The target was a LytR family transcriptional regulator from Paenibacillus.

Target sequence: MKMIVTRDPNNDTEWIELDFEDVVAIQSWDRTVILHTAEEQFYPVLPILSNMEKVMERFGFRKLDRTNLVNVNKIKHYDFEQALVFFEAPVTNKSKYATISYRENSKLKHEIQRWIEQNVSKPDEPR

Starting minibinder sequence: SFSVSELFDIFVIMAQNAGNIEDIVEIVVVIVKRSELSDLAELVERIFKYIESEFGEEKALEIIKEVIKKLAKKSGDPEKVKIAEEVYDKQKN

Co-folded model of the target and the binder:
């Protein structure tokens, strides 16, 4: 599935094709949507389409924090004490991460560990 | 600036992700606003033919009519509105 995005939401001169399979996390608050890949961030040109909930479910996105949707199929490492998930292993000081709310961190600990076990066993499988 | 072919290709990508007719209208508005004035007639005609092939002539006319209405409200670019209306009238006949 392809999306049209830009690197700068205030600059309409650069529209780029993004493969949605590469998106690891989505941040959403107020009127801003940010699509994260492992290395970069992008902004959709038209952020709200009526089928996006179904697309996010299909690709395995779950809400782990008030403002974060995380692709659970992309989680590679989990820091329970810091309430963080990472999209690569081993983790470095430059690794992208997503936060988990206090409530979700306690509730989903076992599920997050299970997701990582599945993702590490079969990394980069098409979904 | 984008060429007609580039804007049309972008429109097709965005339209394939649309969930309803209102999404198609919003996509066309975004694409038309990005177009150069000199390219607009060709672009709108190509968009009309695409929508016609996907949804039929009656629906394509309805969608373009809604696009014109939104352009008149949002942009205040009467030249784009006029060109889109001329394409609509051409296709209706």
């Amino acid at each position: 599935m392809k999306m049209i995005v830009t690197r700068d939401p205030n600059n309409d001169t650069e529209w780029i094709e993004l493969d949605f399979e590469d998106v690891v996390a989505i941040q959403s608050w107020d009127r801003t949507v940010i699509l994260h890949t492992a290395e970069e961030q992008f902004y959709p040109v038209l952020p709200i389409l009526s089928n996006m909930e179904k697309v996010m479910e299909r690709f395995g996105f779950r809400k782990l924090d008030r403002t974060n949707l995380v692709n659970v199929n992309k989680i590679k490492h989990y820091d329970f004490e810091q309430a963080l998930v990472f999209f690569e292993a081993p983790v470095t000081n430059k690794s992208k991460y997503a936060t988990i709310s206090y409530r979700e961190n306690s509730k989903l600990k076992h599920e997050i560990q299970r997701w990582i076990e599945q993702n590490v066993s079969k990394p980069d499988e098409p979904r | 600036s984008f060429s007609v072919s580039e804007l049309f290709d972008i429109f097709v990508i965005m339209a394939q992700n649309a969930g309803n007719i209102e999404d198609i209208v919003e996509i066309v508005v975004v694409i038309v606003k990005r177009s150069e004035l000199s390219d607009l007639a060709e672009l709108v005609e190509r968009i009309f033919k695409y929508i016609e092939s996907e949804f039929g002539e009656e629906k394509a006319l309805e969608i373009i009519k809604e696009v014109i209405k939104k352009l008149a409200k949002k942009s205040g670019d009467p030249e784009k509105v006029k060109i889109a209306e001329e394409v609509y009238d051409k296709q209706k006949n």

All structures and changes in binding described here were predicted by a computational model, and none was observed experimentally.

The first trial changed the binder's D to Y at position 23 and was computed to be unfavorable. In the binder's second helix, D23 had rested against target L49 and hydrogen bonded to target S50. With tyrosine, the model could not place the binder reliably. A short carboxylate suits a nearby serine hydroxyl, and the much longer aromatic side chain probably could not reproduce that geometry. The starting design was kept.

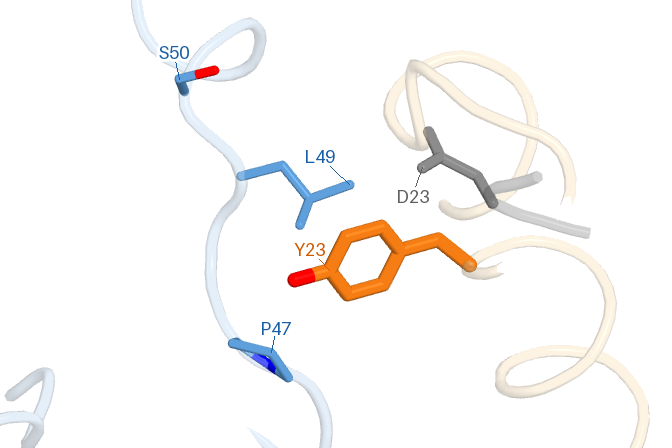
D to Y at binder position 23 near target P47, L49 and S50, with the old side chain gray, the new one orange and target residues blue. Each close-up shows one of several predicted models, with close polar atoms joined by dashes; the discussion ignores those that don't recur across predictions.

The second trial combined I to V at position 10 with N to F at position 17, and was strongly favored by the calculation. Both sit in the binder's first helix. V10 kept the isoleucine's contacts with target I4 and W15. N17 had lain against target M1 and hydrogen bonded to the backbone of target K2, whereas F17 nestled among target M3, F20, L49, M52 and V55 and made a backbone-to-backbone hydrogen bond with target N51.

Elsewhere, binder Q16 picked up target M1, binder I27 reached target L49, and the backbone of binder G19 bonded to target S50. Filling a hydrophobic pocket with an aromatic ring was the likeliest source of the gain, although neither substitution was tested alone. Both were carried forward in what became the best design so far.

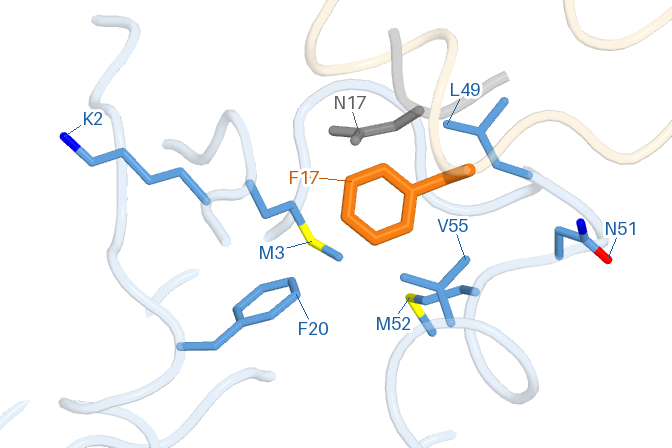
N to F at binder position 17, with target K2, M3, F20, L49, N51, M52 and V55.

In the third trial, E to F at position 26 and I to W at position 27 ranked far lower than the best design so far. In the binder's second helix, E26 had only grazed target L46, while I27 sat against target L46 and L49. The variant had no dependable binding mode. Two adjacent large rings may have crowded this target loop, but their effects could not be separated.

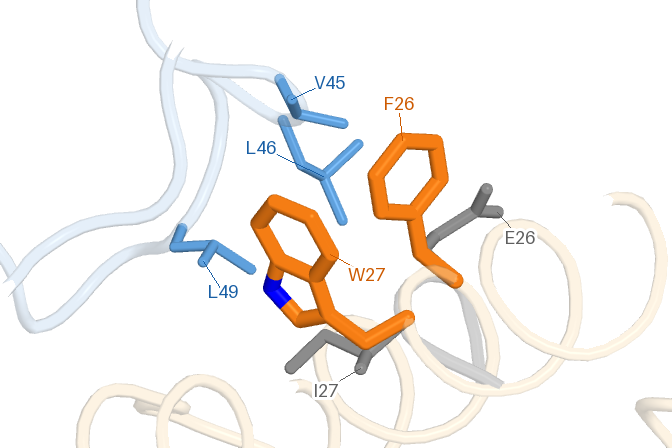
E to F at binder position 26 and I to W at position 27, overlaid on the earlier pose, with target V45, L46 and L49.

The fourth trial paired Q to H at position 16 with I to Y at position 27 and was expected to reduce affinity sharply. Binder Q16, late in the first helix, had leaned on target M1, and binder I27 on target L46 and L49. No convincing complex emerged. A second setback involving an aromatic at position 27 suggested limited room beside those leucines, though the histidine could also have contributed.

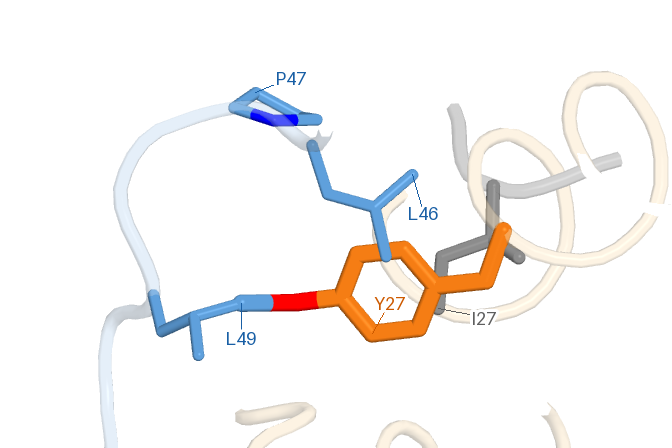
I to Y at binder position 27, beside target L46, P47 and L49.

For the fifth trial, I to V at position 13 came with R to S at position 34, and the calculation strongly disfavored the pair. From the first helix, binder I13 had covered the target strand residues M3, I4 and E17. From the second, binder R34 had lain against target W15 and hydrogen bonded to the backbone of target D12 and T13. The variant's placement was uncertain. Both replacements were shorter, so they plausibly gave up contact at two separate sites.

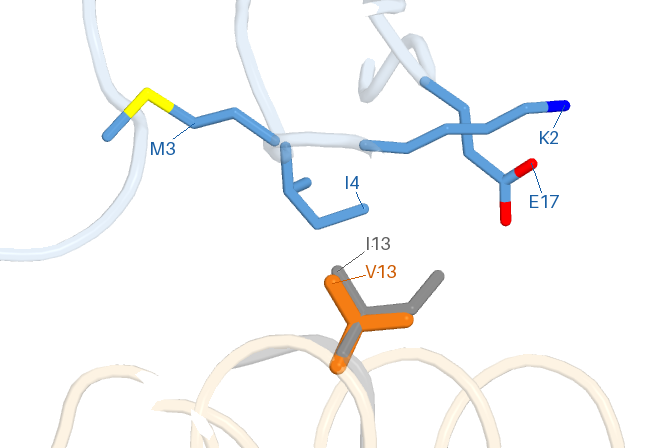
I to V at binder position 13, with target K2, M3, I4 and E17.

The sixth trial introduced A to Y at position 18 and V to I at position 30, which together were computed to be highly unfavorable. Binder A18, in the loop between the first two helices, had just brushed target N51, and binder V30, in the second helix, had contacted target W15. The model found no trustworthy arrangement. Added bulk at either site might have held the binder away from the target.

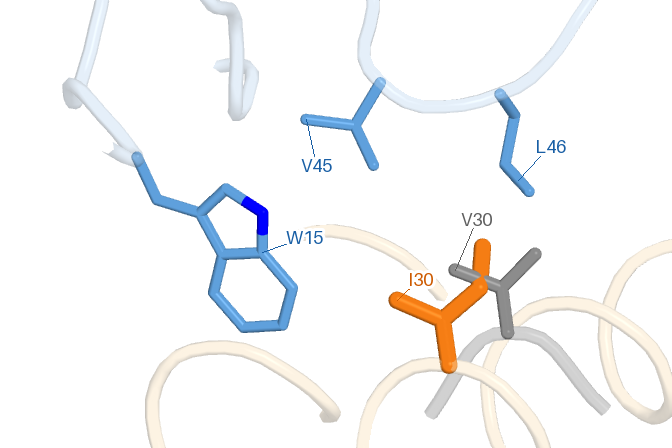
V to I at binder position 30, near target W15, V45 and L46.

The seventh trial, M to I at position 14 with I to N at position 31, ranked much lower. M14 in the binder's first helix had met target I4 and L46, and I31 in its second had met target W15. The variant could not be docked with confidence. Isoleucine branches close to the backbone and may have fitted poorly in place of flexible methionine, while asparagine put a polar amide where a hydrophobic group had been. Either could have been responsible.

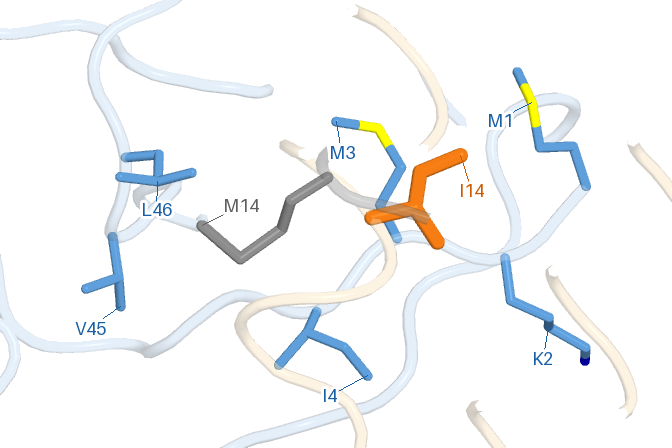
M to I at binder position 14, with target residues including I4, V45 and L46.

In the eighth trial, R to K at position 34 was computed to be roughly neutral. Binder K34 still lay against target W15 and bonded to the backbone of target D12, but lacked the arginine's bond to target T13. That bond therefore seemed dispensable, with either long, basic side chain able to serve here. The best design so far retained its arginine.

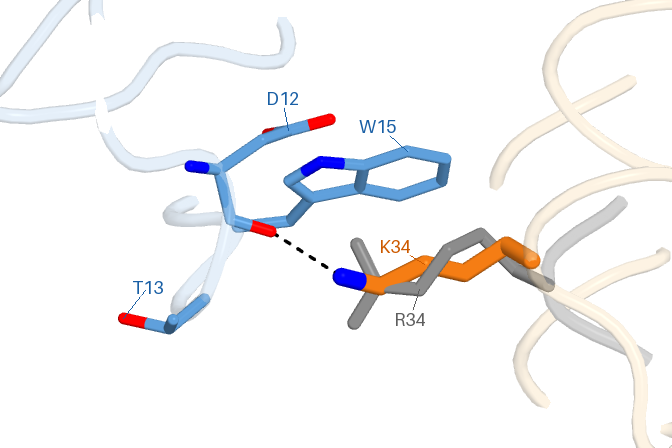
R to K at binder position 34, with target D12, T13 and W15.

The ninth trial made Q to Y at position 16 and E to L at position 26, and a large drop in affinity was expected. Binder Q16 had contacted target M1, while binder E26 had hardly reached target L46. The variant gave no reliable pose, and those modest contacts did not explain so large an effect.

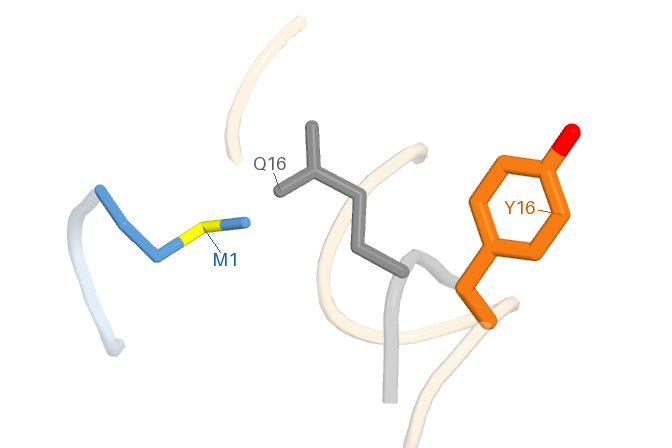
Q to Y at binder position 16, overlaid on the earlier pose, next to target M1.

The tenth trial, D to L at position 23, was heavily disfavored by the calculation. Binder D23 had been touching target L49 and hydrogen bonding to both the side chain and the backbone of target S50. With leucine, the binding mode became uncertain. Leucine is fairly close to aspartate in shape but its side chain cannot hydrogen bond. Taken with the tyrosine result, this suggested that the position needed a compact hydrogen bond acceptor.

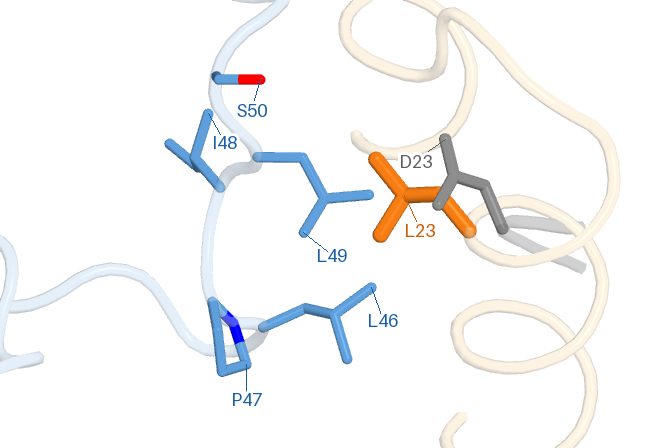
D to L at binder position 23, beside target L46, P47, I48, L49 and S50.

In the eleventh trial, F to H at position 17 together with G to P at position 19 ranked far lower. Binder F17 had occupied the hydrophobic pocket, and binder G19, in the following loop, had bonded through its backbone to target S50. No credible complex was predicted. Histidine is more polar than that pocket would seem to prefer, and proline restricts the backbone and has no amide hydrogen to donate, so both were suspects.

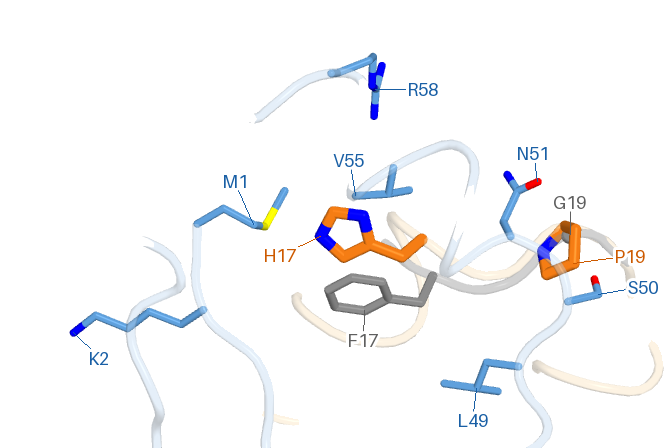
F to H at binder position 17 and G to P at position 19, overlaid on the earlier pose, with target residues including L49, S50, N51 and V55.

The twelfth trial tested I to L at position 27, which was expected to reduce affinity. Where binder I27 had engaged target L46 and L49, L27 only skimmed L46. A new contact between binder M14 and target M3 did not make up for it. Since the two side chains are isomers, shape appeared to matter here as well as size, consistent with the earlier aromatic variants.

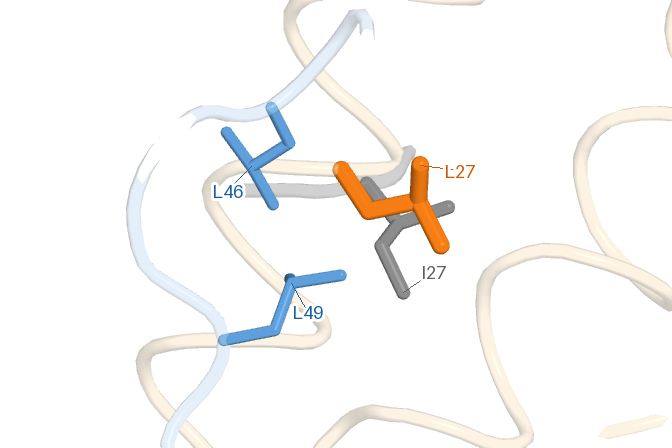
I to L at binder position 27, with target L46 and L49.

The thirteenth trial joined F to W at position 17 with R to P at position 34 and was computed to be unfavorable. Binder W17 kept the pocket contacts, extended to target M1 and K2, and hydrogen bonded to the K2 backbone, but the backbone bond to target N51 disappeared. Binder I13 gained target K2, while binder Q16 lost target M1. Binder P34 still touched target W15, without the bonds to target D12 and T13. The larger ring may have shifted the binder's backbone, or proline may have disturbed the second helix.

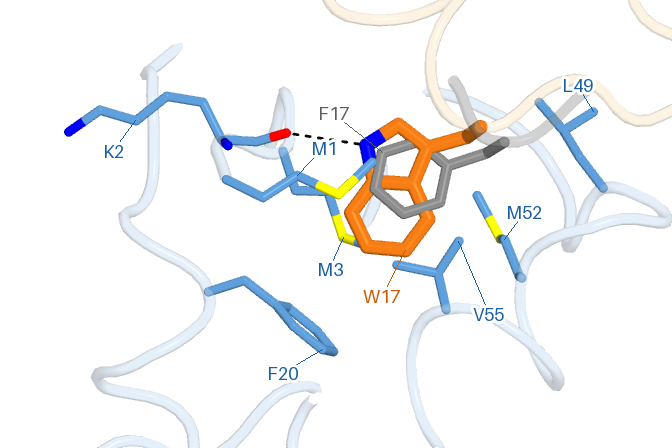
F to W at binder position 17, among target M1, K2, M3, F20, L49, M52 and V55.

In the fourteenth trial, D to R at position 9 was expected to enhance affinity. D9, in the binder's first helix, had made no lasting contact with the target. R9 reached target E17, lying against it and forming a salt bridge. Binder I13 also gained target K2, while binder F17 lost target M52. Replacing a negative charge with a long, positive side chain near a glutamate probably explained the gain. R9 was carried forward in the new best design so far.

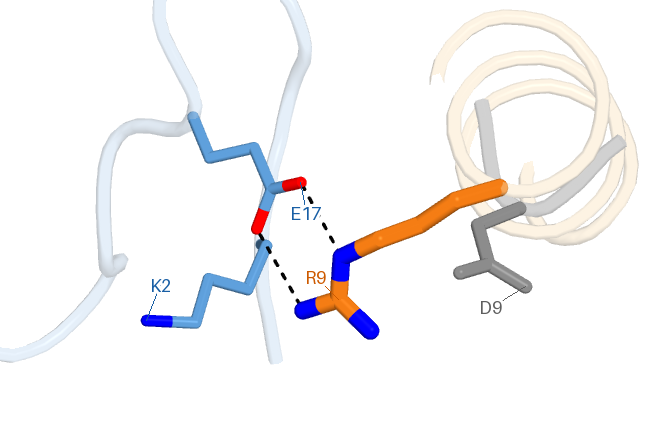
D to R at binder position 9, with target K2 and E17.

The fifteenth trial, F to M at position 17 with R to K at position 34, was disfavored by the calculation. Binder M17 contacted target F20, L49 and M52, but lacked the phenylalanine's contacts with target K2, M3 and V55 and its backbone bond to target N51. Binder K34 kept only target W15. Binder I31 gained contact with that tryptophan, and binder R9 came close to the like charge of target K2. Because lysine alone had been about neutral in an earlier design, poorer filling of the pocket by methionine was the more likely cause.

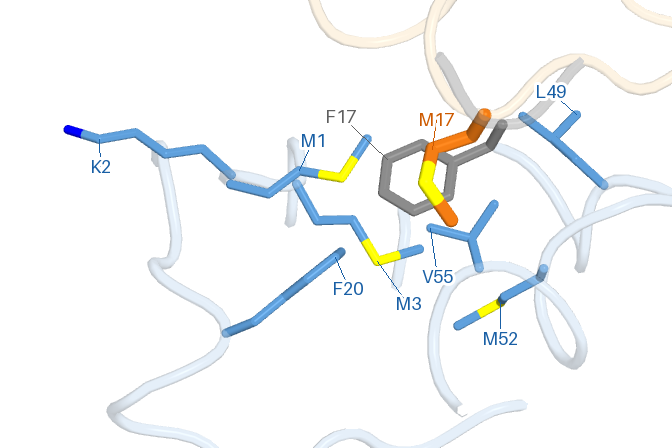
F to M at binder position 17, with target residues including M3, F20, L49, M52 and V55.

The sixteenth trial combined F to M at position 2 with M to L at position 14 and was computed to be favorable. In the binder's N-terminal loop, M2 touched target W15 as the phenylalanine had. Binder L14 kept target I4 but gave up target V45 and L46. Meanwhile binder F17 regained target M52, the backbone of binder A18 bonded to target N51, and binder R34 lost its bond to target D12. The direct contacts did not explain the gain, though the end of the first helix may have settled better. Both substitutions entered the best design so far, with their separate contributions unknown.

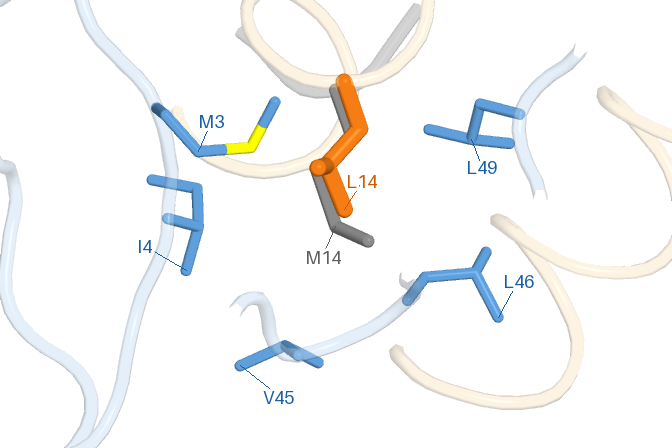
M to L at binder position 14, with target M3, I4, V45, L46 and L49.

In the seventeenth trial, F to Y at position 55 and Q to F at position 91 left the ranking essentially unchanged. These positions, in the binder's third and fifth helices, had no persistent target contact before or after, which probably explained the indifference. Neither substitution was kept.

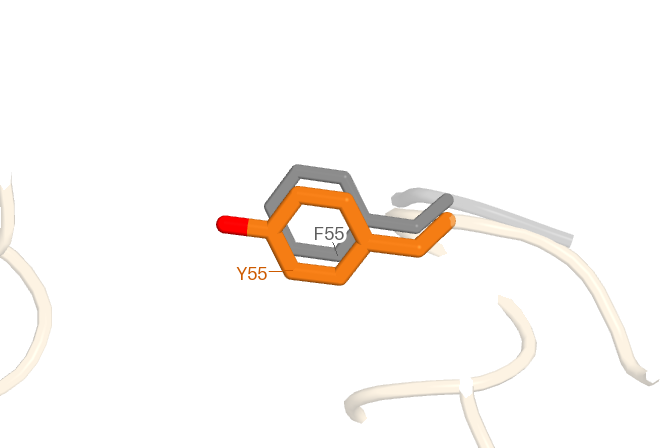
F to Y at binder position 55, with no target residue near enough to be drawn.

The eighteenth trial made I to D at position 13 and F to N at position 17, and was expected to reduce affinity greatly. Binder I13 had covered target I4 and E17, and binder F17 had filled the pocket. The model could no longer position the binder with any certainty. Aspartate presumably faced both a hydrophobic surface and the like charge of target E17, while asparagine undid the aromatic packing, but the trial did not separate these effects.

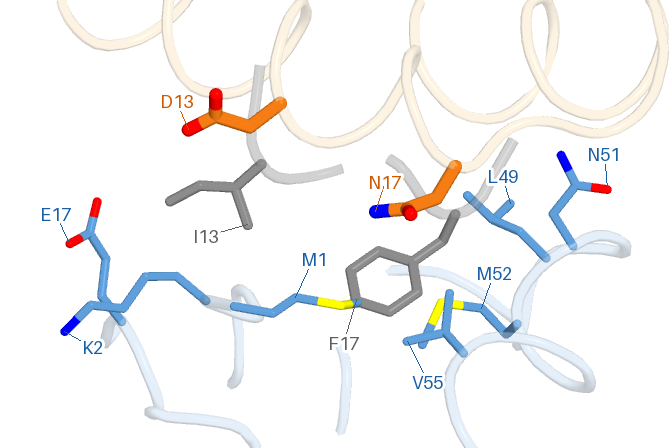
I to D at binder position 13 and F to N at position 17, with target residues including E17, L49, N51, M52 and V55.

The best design overall came from the sixteenth trial. It carried M2, R9, V10, L14 and F17, ranked far higher than the starting design, and had a confidently predicted interface.

Final sequence: SMSVSELFRVFVILAQFAGNIEDIVEIVVVIVKRSELSDLAELVERIFKYIESEFGEEKALEIIKEVIKKLAKKSGDPEKVKIAEEVYDKQKN

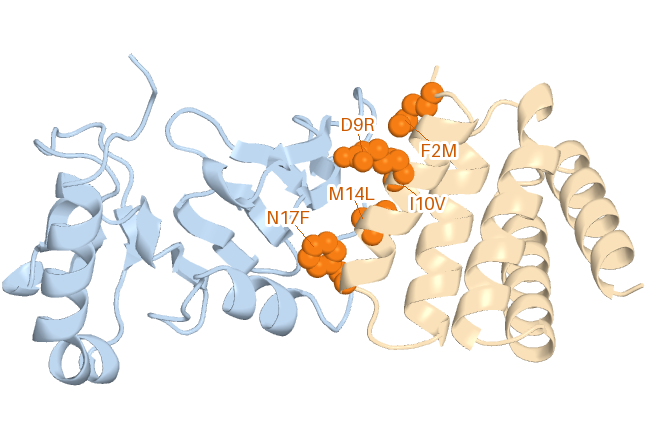
The final complex, with the target pale blue, the binder pale orange and the side chains that differ from the start as orange spheres.

The predictions favored a binder that engaged this target through its first two helices and the loop between them. They preferred phenylalanine at binder position 17, in the pocket formed by target M3, F20, L49, M52 and V55. Variants with N, H, M or W there ranked lower, though each also differed elsewhere. Aliphatic side chains at binder positions 10, 13 and 14 covered target I4, and binder positions 2, 10, 30 and 34 gathered around target W15, with arginine or lysine acceptable at 34.

Single substitutions gave the clearest preferences: arginine at binder position 9 to pair with target E17, aspartate at 23 to hydrogen bond with target S50, and isoleucine at 27 to fit target L46 and L49. The favored design also kept small residues at binder positions 18 and 19, whose backbone bonded to target N51 and S50. The calculations argued against replacing binder D23 with a hydrophobic or aromatic residue and, less directly, against large rings at position 27, proline at 19 or 34, and polar side chains on the binder's hydrophobic face.